# Side-chain changes in a nanobody against NosA

The target was NosA, a type III export apparatus protein from Vibrionaceae, possibly a single domain of it: MLDQMMKSLAVTLGVEDFIASNNGSYDIEVDQMSLTIRKQSSWLVWETVLPFQFEQHLNYQQEQALKHCMQLSLKTLRNAQSTLTVDHNNQLMVQGKMSMVNAAQEEFYSQLSQHVNLVAQFSDLLEHQSVNHSVNHRVWIP

The starting binder was this 114-residue nanobody: DVQLQESGGGLVQAGGSLRLSCAASGSIDSLLVMGWWRQAPGKEREFVARILPGIGAKLADSVKGRFTISIDSAENTLALQMNRLKPEDTAVYYCFALIDKQYWGQGTQVTVSS

In silico complex, binder last:
């Protein structure tokens, strides 16, 4: 099921087929957005690492960016299957999950879409606060 | 429930330019990707370009440097700027969107004459 959905996604994104690891997980990058999808018991779990490294001392701009991300996370809490968390390398990330039991392709795409939209919004907030950017982007819609 | 409408196709001489537009109507709150595919007579549909809003864009190698994809958030309109057109760019261009499933427009003809 996951393998077929990932094949379809690769075609839609115009990229080469994604290759699963030996354990059946996918660790991919699309336009510099990381995405890890794995099976965990009866769940699909997906994760995206954000460009925010927790350090011993955060400057004012970093603190404001993090504050805005937390505010956004609270606004979306009841509607999203993805939440803001921290990985073991102290990097900010978005993690979500869905049940594989009777999962439909439409639910997979809908949940993935919500995840990617959150990643885009978090990344914008983090990037907007941190640097003058030369742009690896096209015009974006909300 | 989502409808896609292409416009901007036509006849143009080689070396010319065209700008395709795709207007999306309906519920696009959870839009994952929008883009363009094309199909020349007697050939299979081929990928041209797509954009993940807020993340990035990708173009097929055959059109890199000549085509630019963009999206207007105020108008919910996808655009494909096509410059330095070649006869091999002649095709029906289809807008697509992935939300909960794939949605396709009816296509717009682009013809590039020698």
């Amino acid at each position: 099921m996951l393998d077929q959905m990932m094949k379809s996604l690769a075609v839609t994104l115009g990229v080469e087929d994604f290759i699963a690891s030996n354990n059946g997980s996918y660790d991919i990058e699309v336009d510099q957005m990381s995405l890890t999808i794995r099976k965990q018991s009866s769940w699909l779990v997906w994760e995206t690492v954000l460009p925010f490294q927790f350090e011993q001392h955060l400057n004012y701009q970093q603190e404001q960016a993090l504050k805005h991300c937390m505010q956004l996370s609270l606004k979306t809490l009841r509607n999203a299957q993805s939440t803001l968390t921290v990985d073991h390398n102290n990097q900010l990330m978005v993690q979500g999950k869905m049940s594989m039991v009777n999962a439909a392709q439409e639910e997979f795409y809908s949940q993935l879409s919500q995840h990617v939209n959150l990643v885009a919004q978090f990344s914008d907030l983090l990037e907007h606060q941190s640097v003058n950017h030369s742009v690896n982007h096209r015009v974006w819609i909300p | 429930d989502v409808q896609l409408q292409e416009s901007g196709g036509g006849l143009v001489q080689a070396g010319g330019s065209l700008r395709l537009s795709c207007a999306a109507s309906g519920s696009i709150d959870s839009l994952l990707v929008m883009g363009w595919w094309r199909q020349a007579p007697g050939k299979e549909r081929e990928f041209v370009a797509r954009i993940l809003p807020g993340i990035g864009a990708k173009l097929a190698d055959s059109v890199k440097g000549r085509f630019t994809i963009s999206i207007d958030s105020a108008e919910n309109t996808l655009a494909l700027q096509m410059n330095r057109l070649k006869p091999e760019d002649t095709a029906v261009y289809y807008c697509f969107a992935l939300i909960d499933k794939q949605y396709w427009g009816q296509g717009t003809q682009v013809t590039v004459s020698s």

The site on NosA spanned a helical stretch around T12 and L13, the loop residues G14 and V15, a strand-and-loop segment from V30 to M33, and a helical face from Q105 to A120. Numbering is sequential along each chain and follows no antibody scheme.

All structures here were modelled, and their effects on binding were computed rather than measured. Each mutant was built from and compared with the best design so far, called the reference.

## K58→R

K58→R ranked about level with the reference and was not kept. In CDR2, lysine had rested against the target's G14 and V15. Arginine kept V15 and hydrogen-bonded to the G14 backbone, so either long, positive side chain seemed to suit this loop.

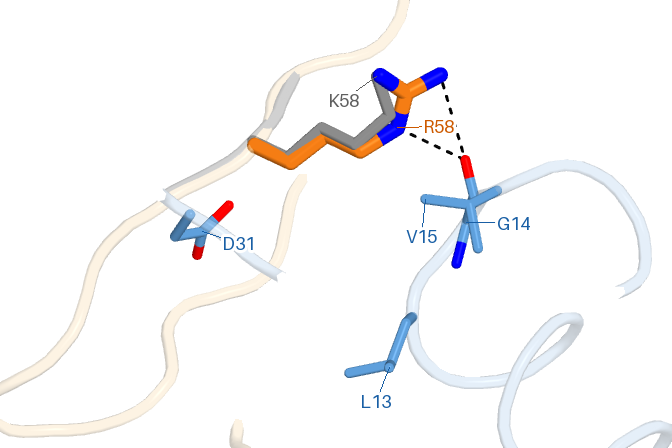
K58→R near target G14 and V15, with the old side chain gray, the new one orange and target residues blue. Only one of the repeated predictions is pictured each time, with dashes for its possible hydrogen bonds; the description keeps to bonds found in a majority of the models.

## R50→F

R50→F was predicted to impair binding severely. This CDR2 arginine had lain against target L13, hydrogen-bonded to its backbone and formed a salt bridge with target D31. Phenylalanine can supply neither polar interaction, which may explain why the mutant could not be docked reliably.

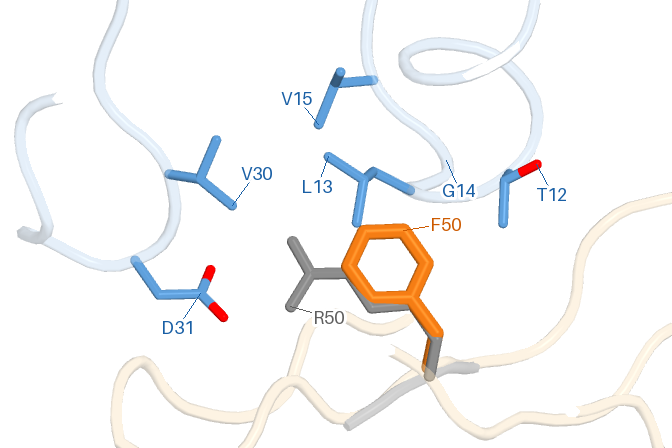
R50→F overlaid on the reference pose, near target L13 and D31.

## P53→I

P53→I ranked higher and became the reference. The CDR2 proline had only grazed target A120, and isoleucine only grazed V116. Elsewhere, binder V33 gained contact with target T12, while binder L32 lost its backbone hydrogen bond to S113. Removing proline may have let the loop settle differently, but the contacts offered no clear explanation.

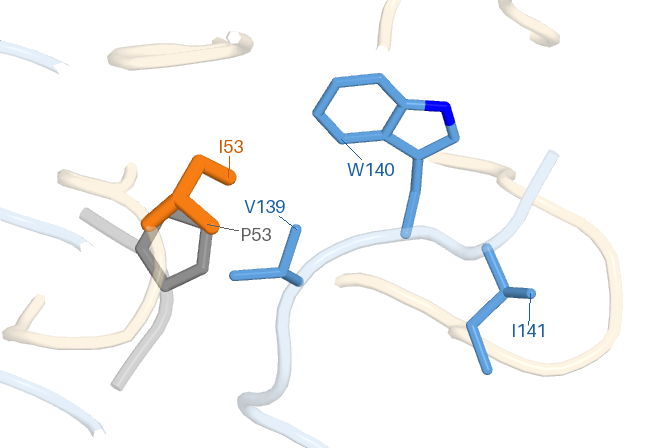
P53→I with target V139, W140 and I141.

## K58→R and I99→Y

Together, K58→R and I99→Y left the ranking essentially unchanged, and neither was kept. R58 again bonded to the target's G14 backbone. In CDR3, I99 had brushed target Y109 and S110, whereas tyrosine lay against S110 and S113 and made a backbone hydrogen bond to S113. Binder S30 lost its own bond to S113, perhaps offsetting the gain.

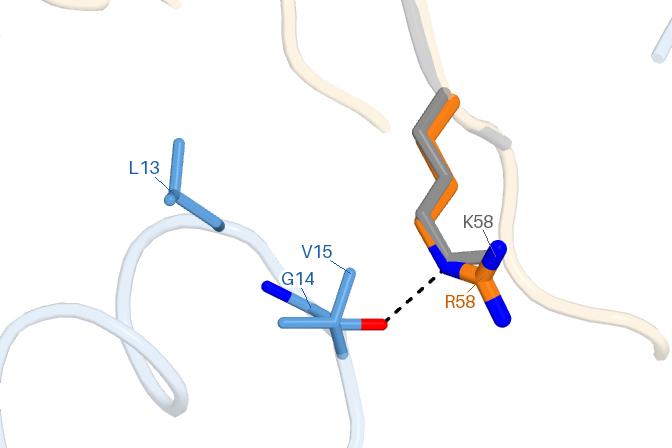
K58→R beside target L13, G14 and V15.

## I55→F and I99→Y

Pairing I55→F with I99→Y was predicted to improve binding, and both were carried forward. In CDR2, I55 had touched target M33, V116 and A120. The larger phenylalanine also reached Q32 and V119, plausibly covering this mostly hydrophobic patch better. Y99 made the same contacts as in the previous mutant and added hydrogen bonds to target S110 and Q114.

The pose shifted, bringing binder L52 against target M33 and binder D100 against S110, while binder S30 and A57 lost backbone hydrogen bonds and K58 drew away from G14. Since tyrosine had brought no gain alongside R58, F55 was a plausible contributor, though it was never tested alone.

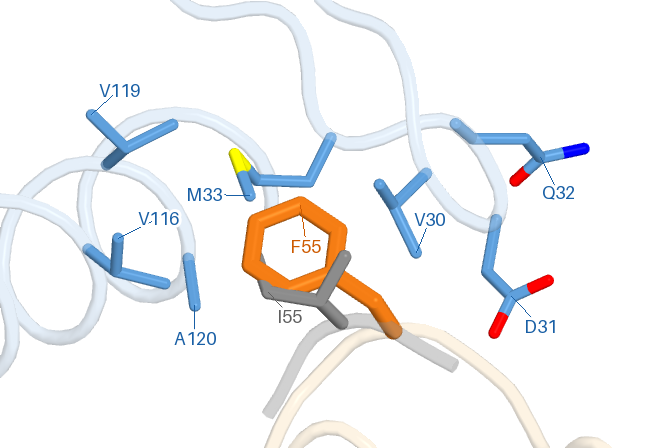
I55→F among target Q32, M33, V116, V119 and A120.

## G56→W and K58→E

The mutant carrying G56→W and K58→E ranked far lower, with no dependable binding arrangement. Both CDR2 residues had been marginal contacts, G56 at target D31 and K58 at L13 and G14. Tryptophan may have crowded the loop, or glutamate may have been repelled by the acidic target surface nearby.

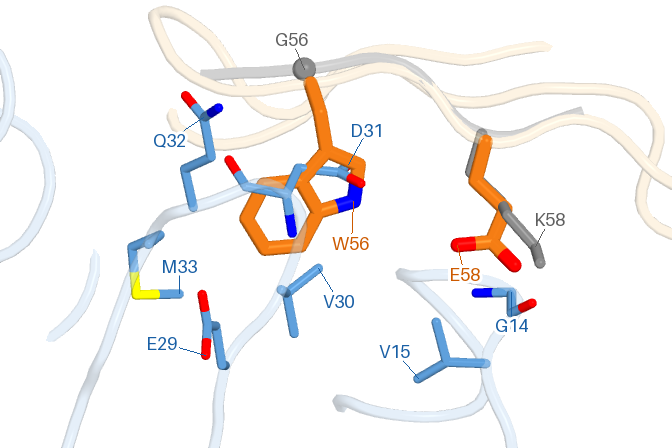
G56→W and K58→E overlaid on the reference pose, near target G14 and D31.

## F55→E and Y99→L

Predicted binding fell sharply with F55→E and Y99→L, and the placement became uncertain. Glutamate would put a charge where F55 had covered target M33, V116 and V119. Leucine would remove the hydroxyl that Y99 had offered to the polar surface around target S110 and Q114. The two effects could not be separated.

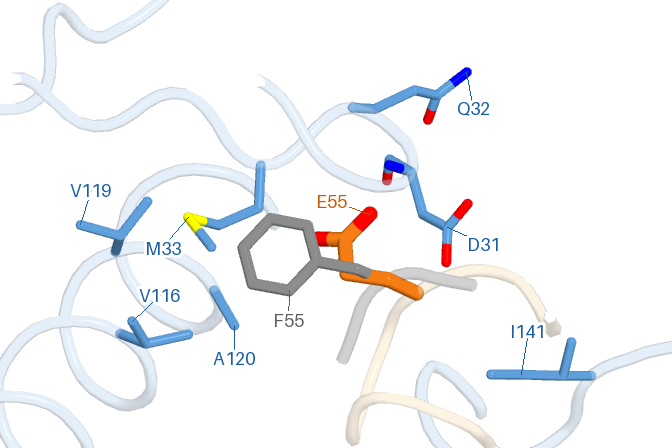
F55→E overlaid on the reference pose, near target M33, V116 and V119.

## S30→G and R50→A

S30→G with R50→A ranked well below the reference. In CDR1, serine had touched target Q114, and glycine instead made a backbone hydrogen bond to S113. Alanine kept none of R50's contacts with target L13 and D31. The pose moved, forming some new contacts but pulling binder W37, L52 and F55 off target V11, M33 and Q32, respectively. Losing arginine was a likely cause, although glycine may have contributed.

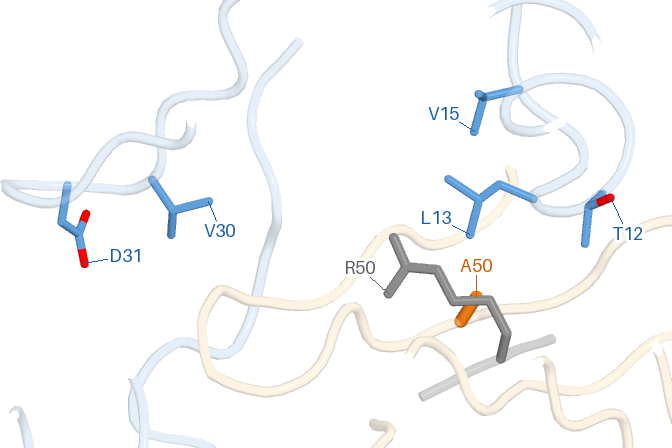
R50→A near target L13 and D31.

## S30→A

On its own, S30→A was predicted to impair binding greatly. Alanine touched target Q114 just as serine had, so the contacts did not explain the drop. The serine hydroxyl may have helped shape CDR1.

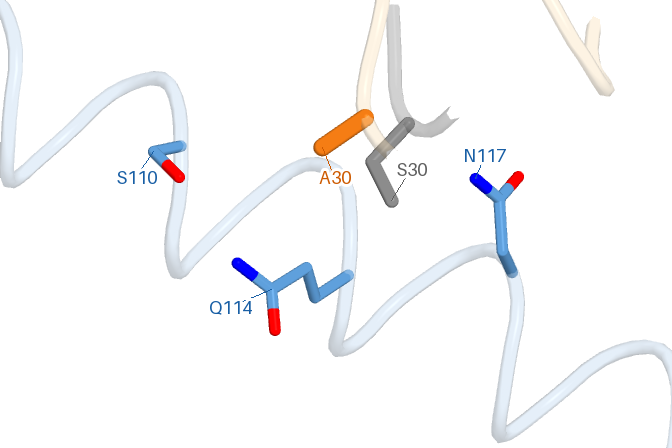
S30→A near target S110, Q114 and N117.

## L31→F and F96→L

L31→F and F96→L together ranked higher, giving a new reference. Neither residue at CDR1 position 31 held a lasting contact with NosA. In CDR3, F96 had pressed against target T12, which the smaller leucine only skimmed. The gains appeared elsewhere, with binder V33 meeting target L13 and K58 settling against G14 and V15. An indirect adjustment of the fit seemed likely, but neither change could be credited alone.

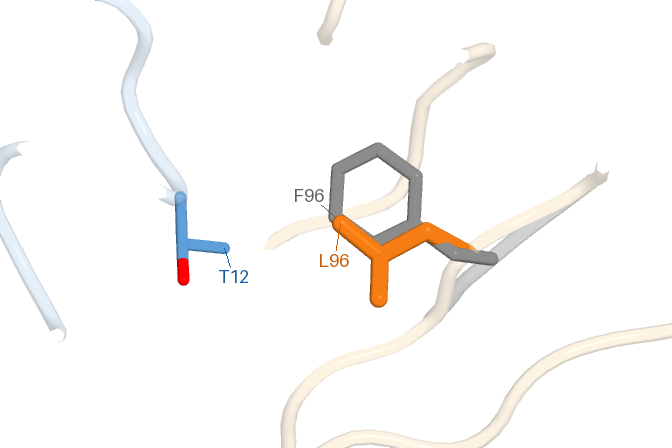
F96→L beside target T12.

## L32→P and L98→I

A large loss in predicted binding followed L32→P and L98→I, and no convincing complex emerged. CDR1's L32 had nestled against target L112, S113 and V116, and CDR3's L98 against T12. Proline could have distorted its loop and surrendered that hydrophobic contact, while isoleucine's earlier branch could have fitted poorly at T12.

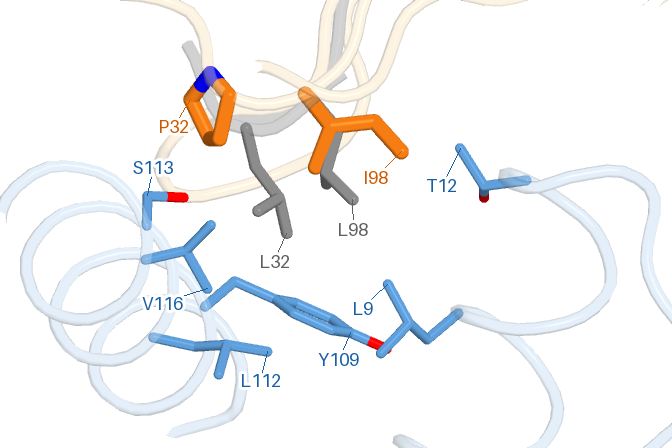
L32→P and L98→I overlaid on the reference pose, near target T12, L112 and V116.

## R50→H

R50→H ranked far lower and could not be placed with confidence. Histidine is shorter than arginine and mostly uncharged, so it probably could not link the target's L13 backbone and D31. Like phenylalanine and alanine, it lacked arginine's combination of reach and positive charge.

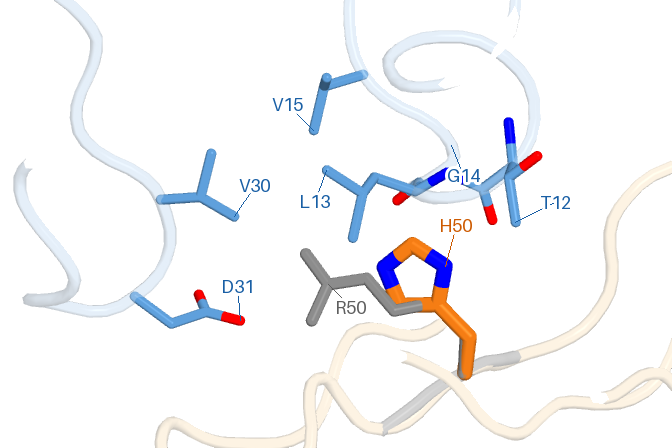
R50→H overlaid on the reference pose, near target L13 and D31.

## L52→E and I53→T

Changing CDR2 by L52→E and I53→T was predicted to impair binding badly, leaving the pose unresolved. L52 had sat against target V30 and M33, whereas I53 had no persistent contact. A carboxylate on that hydrophobic surface, close to target D31, was the more obvious liability. Still, position 53 had mattered before with little direct contact.

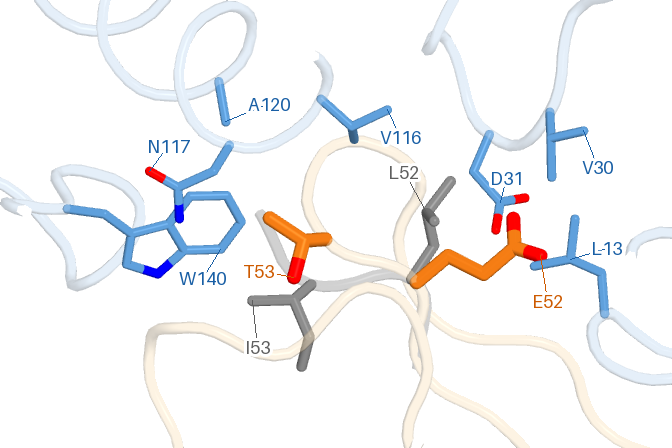
L52→E and I53→T overlaid on the reference pose, near target V30, D31 and V116.

## Y99→R

Y99→R made no appreciable difference to the ranking, so tyrosine stayed. Arginine gave up the hydrogen bond to target S110 and the close fit against S110 and S113, but preserved the backbone bond to S113. The tyrosine side chain therefore appeared dispensable.

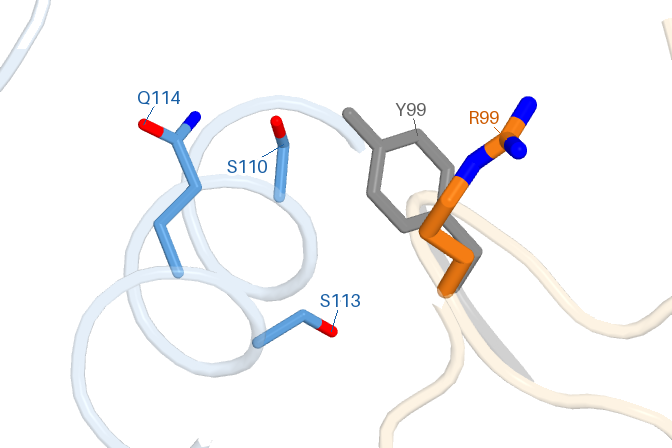
Y99→R near target S110, S113 and Q114.

## G54→Y

With G54→Y, the design ranked much lower. The CDR2 glycine had lightly touched target A120, R138 and W140, and tyrosine lay against N117 and A120. Binder L52 gained target L13, but binder V33 lost T12. Despite the added contact, the ring may have strained a turn that relied on glycine's small size or flexibility.

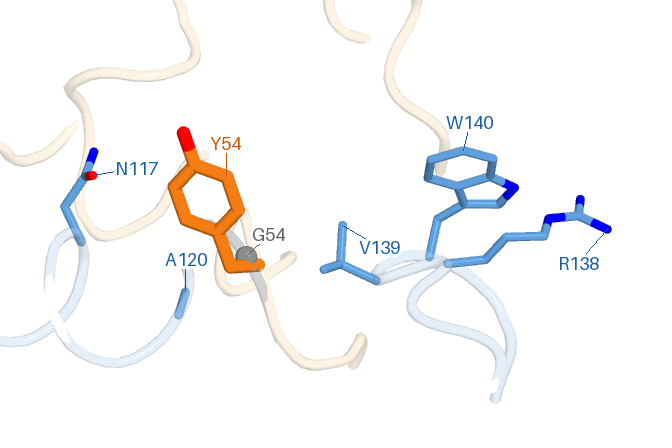
G54→Y near target N117, A120, R138 and W140.

## A57→K and L98→H

A57→K combined with L98→H was predicted to impair binding substantially. In CDR2, lysine only brushed target D31, as alanine had, and formed no salt bridge. Histidine kept L98's contact with target T12 and added Y109, while binder V33 lost L13. A polar ring may have suited that spot less well than leucine, but the contacts did not account for so large a drop.

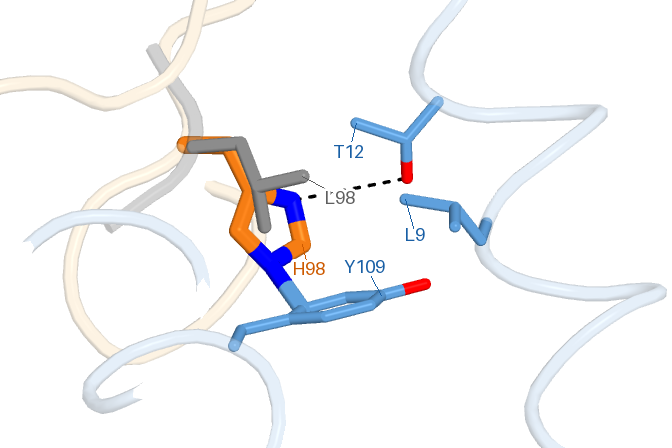
L98→H near target L9, T12 and Y109.

## K58→R

Made on the current reference, K58→R again ranked about the same and was not adopted. Arginine traded lysine's contact with target G14 for a hydrogen bond to its backbone and still touched V15. The two side chains remained effectively interchangeable.

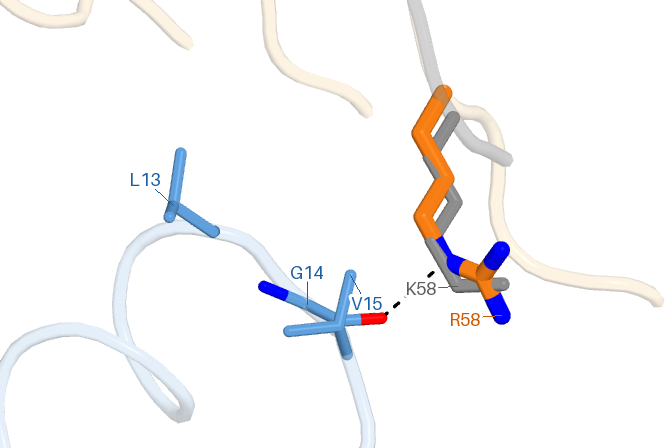
K58→R alongside target L13, G14 and V15.

## The resulting design

The best design carried L31→F, P53→I, I55→F, F96→L and I99→Y. It ranked far higher than the start, with a confidently modelled interface.

Its sequence was: DVQLQESGGGLVQAGGSLRLSCAASGSIDSFLVMGWWRQAPGKEREFVARILIGFGAKLADSVKGRFTISIDSAENTLALQMNRLKPEDTAVYYCLALYDKQYWGQGTQVTVSS

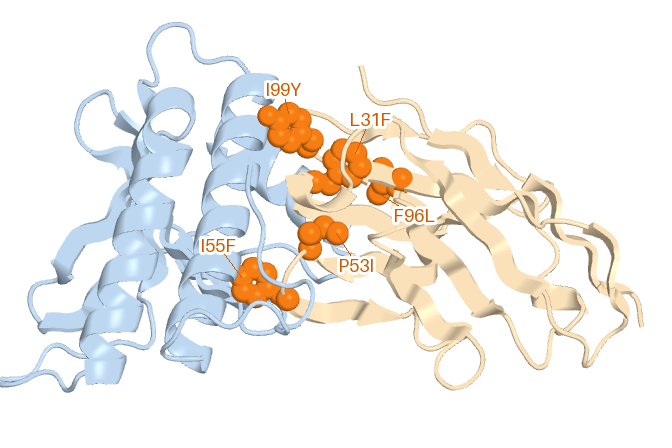
The final complex, with the target pale blue, the binder pale orange and side chains that differ from the start as orange spheres.

## What NosA wants from a binder

The predictions most clearly favored arginine at binder position 50, linking the target's L13 backbone and D31. Around it they favored hydrophobic side chains: L52 against target V30 and M33, F55 over M33, V116, V119 and A120, L32 against L112 and V116, and L98 at T12. Support for these four came from paired changes and was less direct. Binder V33, W37, F47 and Q102, never varied, also held the target's V11 to G14 stretch.

Position 58 accepted lysine or arginine, and position 99 tyrosine or arginine, both making a backbone bond to target S113. Isoleucine at 53 and the F31 and L96 pair were favored despite little direct contact.

The predictions argued against replacing R50 or S30 and against adding bulk at G54. Less certainly, they disfavored acidic side chains at 52, 55 and 58, tryptophan at 56, proline at 32 and replacements for L98. Extra contacts alone did not ensure better predicted binding.